User: The target is a bacterial DUF1064 domain-containing protein: MRIRKGKARARRVPGTMNKTEQAYNEVLQTRLEAGELLSVKFEPMKLRLADRTFYEPDFLVVLSNGEMEFHEVKGRPGQGPGGWMDDARVKIKVAAKEYWEYHFVGVSKLPRDGGWKVERF

The starting minibinder is: MKEYEFAGHYVFQTPDGTWYLSKKPPSEFKEDSKRIELNPDPAEEFIELFKEEKEKRKKEKENQ

Structure prediction before any mutation:
């Protein structure tokens, strides 16, 4: 049987995926297995936006055609677009403008296993 | 200096040991704010991916 109710031990280790990121990673792994992606990397790098200001995408994916996309996993529905001044949303928009050679994607998990809301910047 | 290219992407290491991802070769890499500094594990994996894909394409041309 399971250990204590509530949480997996790995969730609390710095640099590990939270539950939402784990769920999205499963989506990406399926695309890897299907041959749509060549690579998926969690916490791959930092993009400098300004002095002492960095954007840290959750995932970098390499498509089978060689294109690269940065994917950002948004939290629960109550924390997304309702707060347009969300630090994460601002950073991805700035990053998408500065690093226009790459593709930037934000994803939010929909309720009741309804999939993912995908936003391209 | 170590440099790897695939599909118009370059992964290279500067003398201080830092790995970068760029759409420009190191010879054209300028000191600007658009630096993408790779974490060590992702850099190593990209290097292997780039090597494998280049070898695959090279062998395909040799069989043509």

Where do they meet?

Advisor: The site spans target strand residues, including L38, K41, L60, V62 and M68, and loop residues such as M45, Y99 and Y102. The binder meets it with strands, loops and a helix. All structures here, and all changes in binding, are computed rather than measured.

User: Could I36W cost the binder some of its grip on the target?

Advisor: Yes, the predicted grip loosens. In a binder loop, I36 nestles among target M45, L47, Y99 and Y102. With tryptophan there is no reliable placement of the binder, so the large ring probably overfills this hydrophobic pocket.

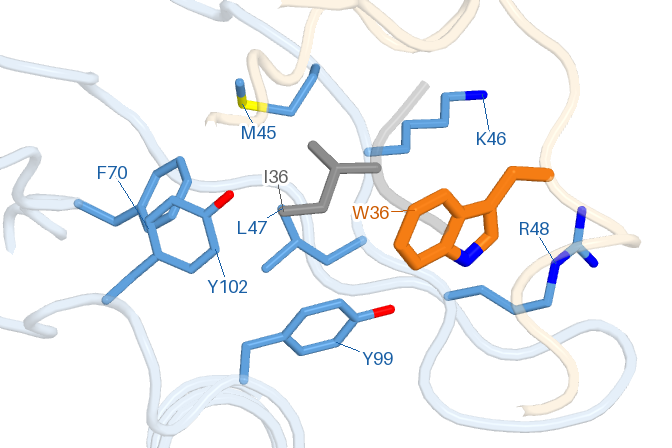
I36W overlaid on the earlier pose near target M45, L47, Y99 and Y102, with the old side chain gray, the new orange and target residues blue. These views use one predicted model apiece and draw its polar contacts as dashes; the text follows the consensus of the predictions, so the two can differ.

User: Does E37S show enhanced affinity over the best design so far?

Advisor: No, predicted affinity is diminished. Binder loop residue E37 only grazes target M45 and K46, yet serine leaves the binding mode uncertain. Such light contacts do not explain the drop.

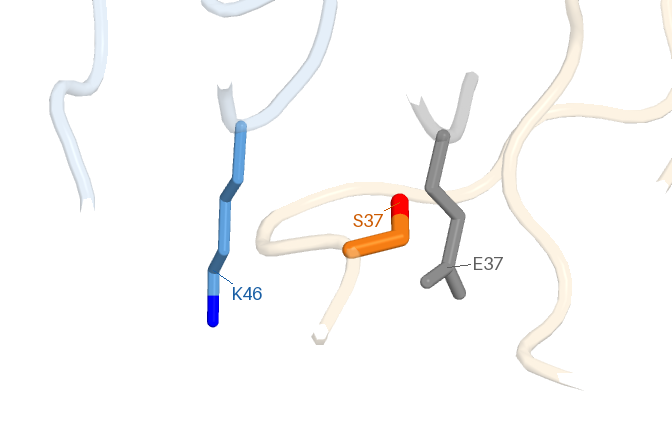
E37S overlaid on the earlier pose beside target K46.

User: I'm deciding whether to order L21Y. Does it bind better or worse?

Advisor: Worse; modelled binding drops. L21, on the binder's third strand, rests against target M45 and M68. The tyrosine variant finds no dependable pose, perhaps because a rigid ring with a hydroxyl fits poorly against these methionines.

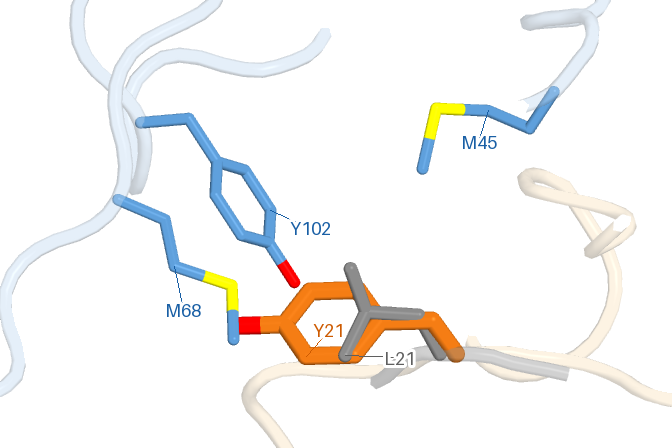
L21Y overlaid on the earlier pose near target M45, M68 and Y102.

User: If the best design so far acquires L49A, which way does binding move?

Advisor: Probably nowhere; the prediction stays flat. On the binder's helix, L49 leans on target L38, whereas alanine just brushes target S39. That leucine contact seems dispensable in this design.

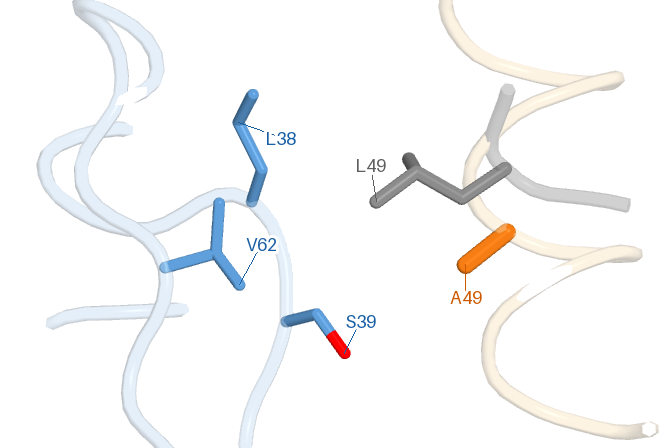
L49A with target L38, S39 and V62.

User: What is the expected affinity change for E37N?

Advisor: A decrease. The glancing contacts of binder E37 with target M45 and K46 give way to an unresolved pose. Like serine, asparagine removes a charge and may change the loop's preferred shape, but the cause is unclear.

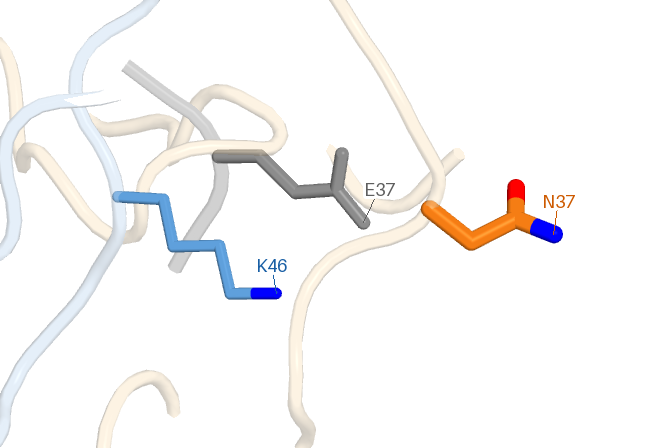
E37N overlaid on the earlier pose beside target K46.

User: Could H9Y weaken the binder's hold?

Advisor: No, the predicted hold stays about as before. H9, on the binder's second strand, hydrogen-bonds to the target's G66 backbone and touches M68. Tyrosine bonds to the M68 backbone instead and contacts target E67, M68 and Y102. Binder A7 reaches target G66 and binder R57 bonds to the target's S64 backbone, while binder R35 loses its bond to target Y99. These exchanges may cancel out.

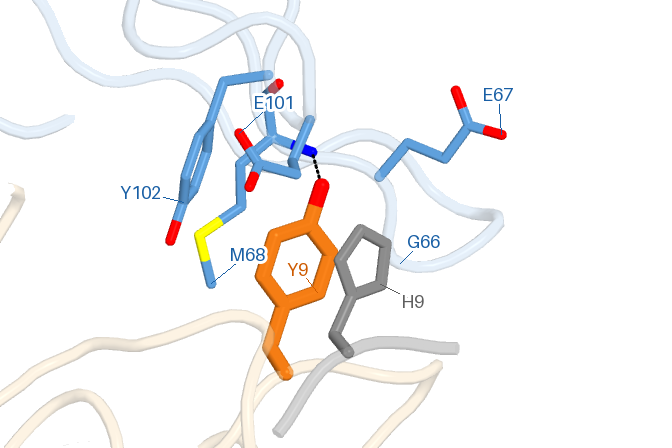
H9Y with target G66, E67, M68 and Y102.

User: Is affinity enhanced with L38M?

Advisor: No, computed affinity is comparable. The binder's own L38, in a loop, lies against target M45. Methionine, similarly sized and hydrophobic, keeps that contact.

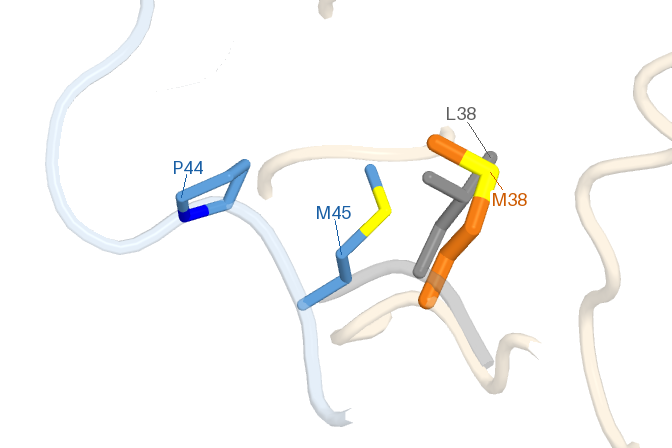
L38M beside target P44 and M45.

User: Would L38G bind better or worse, if I order it?

Advisor: Worse, by prediction. Glycine removes the side chain that meets target M45, and the binder has no well-defined placement. Since methionine is tolerated, the loss may reflect missing bulk or a floppier loop.

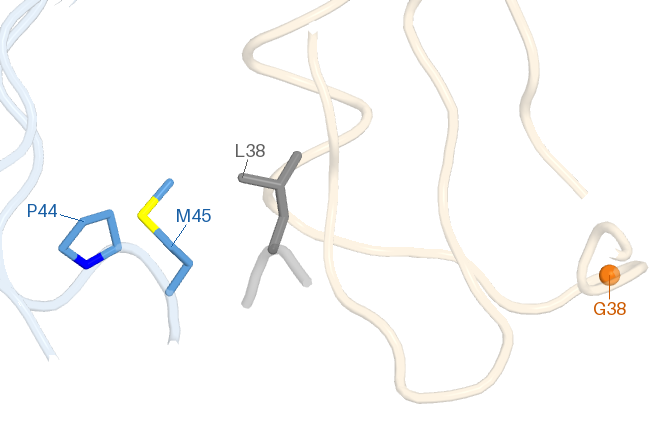
L38G overlaid on the earlier pose near target P44 and M45.

User: Suppose the binder takes on N39I. Where does binding go?

Advisor: Downward, most likely, in the model. Binder loop residue N39 hydrogen-bonds to the backbone of target E43 and P44, including a backbone-to-backbone bond with P44. Isoleucine's side chain cannot hydrogen-bond, which may be why no trustworthy pose emerges.

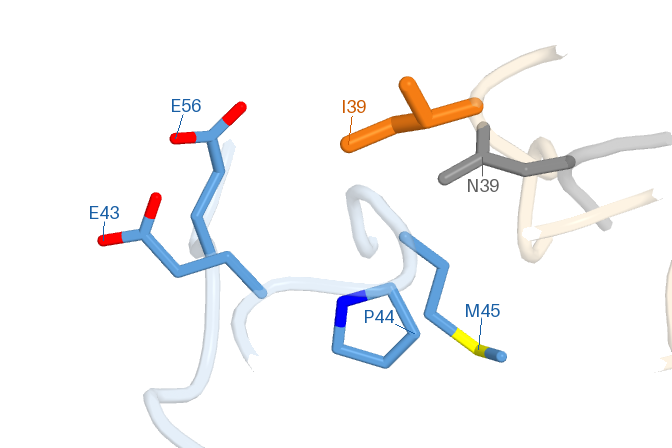
N39I with target E43, P44 and M45.

User: What change in affinity is expected from F46E?

Advisor: A decrease. F46, on the binder's helix, covers target L60, V62 and M68, while the glutamate variant cannot be placed with confidence. Burying a charge against this hydrophobic patch is probably costly.

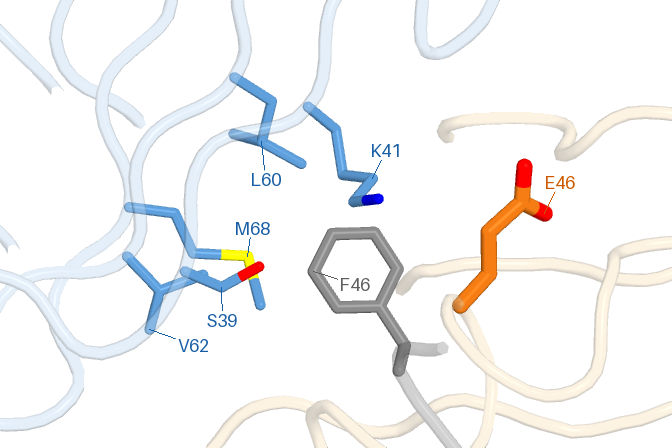
F46E overlaid on the earlier pose near target K41, L60, V62 and M68.

User: Does R35I put the grip at risk?

Advisor: No, the modelled grip is about unchanged. Binder loop residue R35 has a backbone hydrogen bond with target Y99, whereas isoleucine makes no lasting contact. Binder A7 gains target G66, and binder L38 leaves target M45. The arginine appears nonessential here, and the starting sequence remains the best design so far.

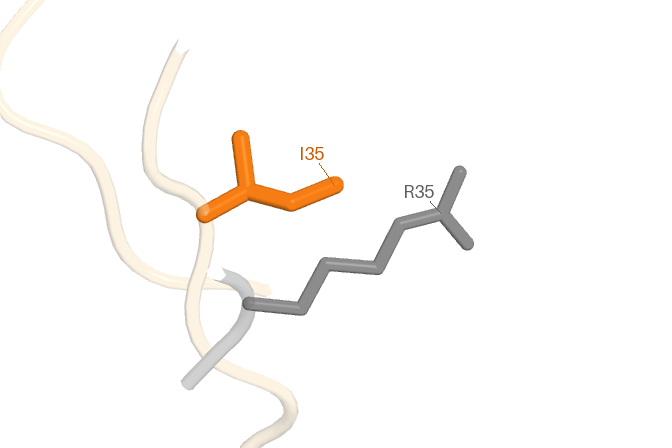
R35I, with no target residue close enough to draw.

User: Does H9N enhance affinity over the best design so far?

Advisor: Yes, predicted affinity is greatly enhanced, and the edit is carried forward. Like histidine, asparagine bonds to the target's G66 backbone and touches M68. Elsewhere, binder L38 leaves target M45, while binder R35 settles against target R48 with a backbone-to-backbone hydrogen bond, despite their like charges. The smaller side chain may let the binder seat better, though the local contacts alone do not explain the gain.

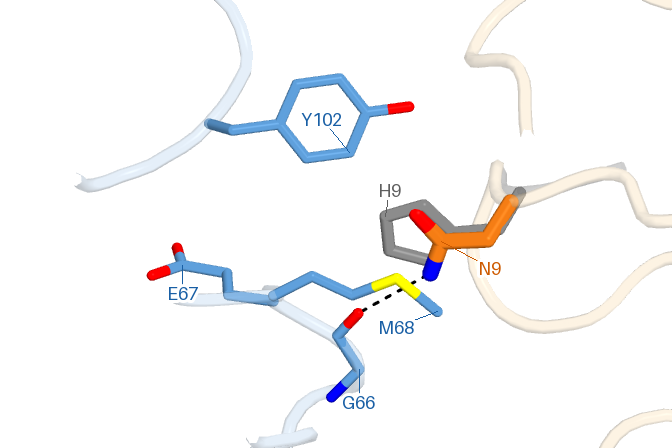
H9N with target G66, E67, M68 and Y102.

User: I'm considering ordering L49V on top of that. Better or worse?

Advisor: Far worse; predicted binding drops sharply. Valine still touches target L38, as leucine does, and binder L21 gains target Y102, but binder R35 loses its contacts with target R48. Alanine is tolerated here in the starting design, so smaller size alone is a poor explanation. Valine's branching near the backbone may disturb the helix, or the N9 design may be more sensitive at this position.

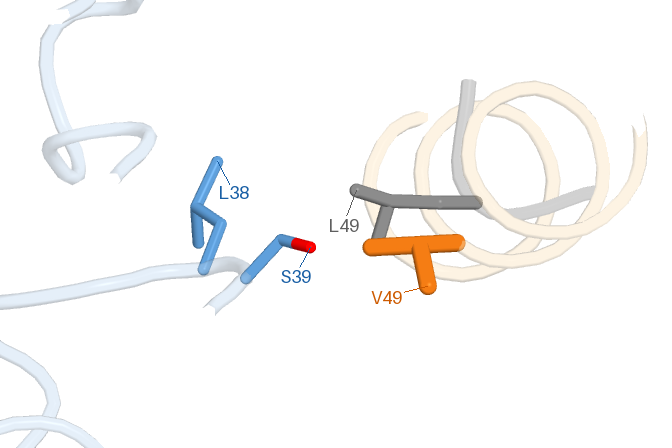
L49V beside target L38 and S39.

User: If the best design so far picks up E37P, which direction does binding take?

Advisor: Upward, most likely, by prediction, and this edit is kept alongside H9N. In the N9 design, binder E37 touches target K46 and shares a backbone hydrogen bond with it. Proline has no persistent target contact. Binder F46 gains target M68 and binder L49 gains target V62, while binder K34 loses its contacts with target E98, Y99 and E101, including a salt bridge. Proline may stiffen the loop in a useful shape, which serine and asparagine would not do.

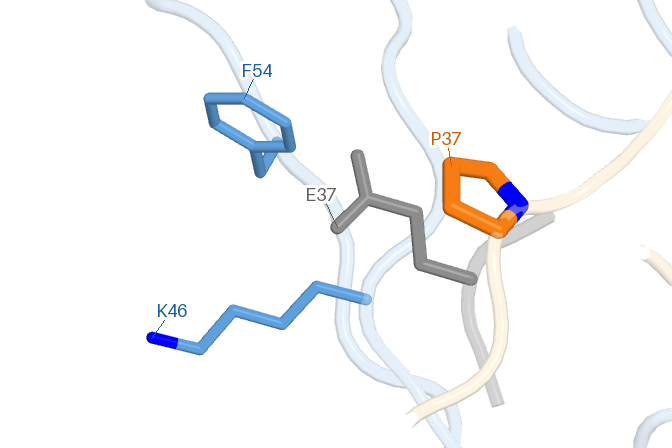
E37P with target K46 and F54.

User: What affinity change should I expect from T14L?

Advisor: None to speak of in the prediction. Neither threonine nor leucine at this position on the binder's second strand keeps in contact with the target, so the edit is left behind.

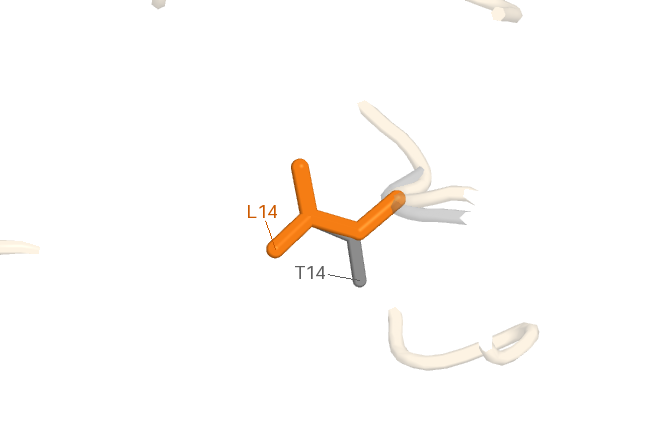
T14L, with no target residue near enough to show.

User: Could S33D loosen the grip?

Advisor: No, the computed grip stays much the same. Binder loop residue S33 skims target Y99, aspartate makes no sustained contact, and binder K34 picks up target E98. The position seems peripheral, and serine stays.

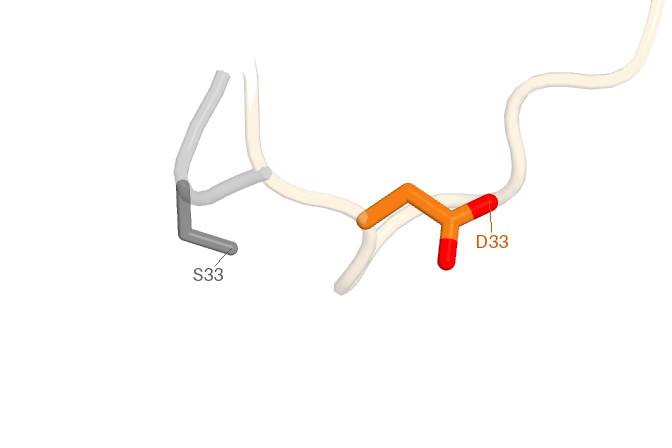
S33D with the old binder laid onto the new pose and no target residue close enough to draw.

User: Which design is best overall?

Advisor: The one carrying H9N and E37P, which has a confidently modelled interface and is predicted to bind far better than the start: MKEYEFAGNYVFQTPDGTWYLSKKPPSEFKEDSKRIPLNPDPAEEFIELFKEEKEKRKKEKENQ

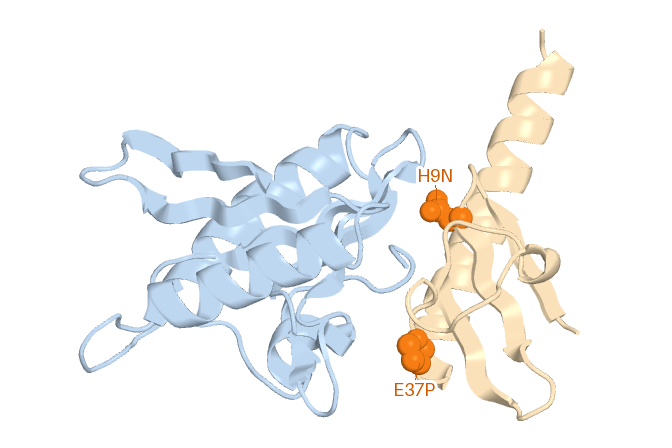
The final complex, with the target pale blue, the binder pale orange and the changed side chains as orange spheres.

User: What does this target want from a binder?

Advisor: The predictions favor hydrophobic side chains of fitting size. Binder I36 fills the pocket of target M45, L47, Y99 and Y102, and binder L21, F46 and F50 gather around target M68. Binder F6 and L49 cover target L38, with L49 also reaching V62. Around this core, a small polar side chain at binder position 9 bonds to the target's G66 backbone, and proline suits binder position 37. Binder E45 forms a salt bridge with target K41 and binder R57 bonds to the target's S64 backbone, though neither position is tested, nor are F6 and F50.

On the binder, the predictions argue against tryptophan at 36, tyrosine at 21, negative charge at 46 and valine at 49. They also disfavor serine or asparagine at 37, glycine at 38 and isoleucine at 39. Those loop positions make no steady target contact in the final complex, so the loop's shape may matter as much as what it touches.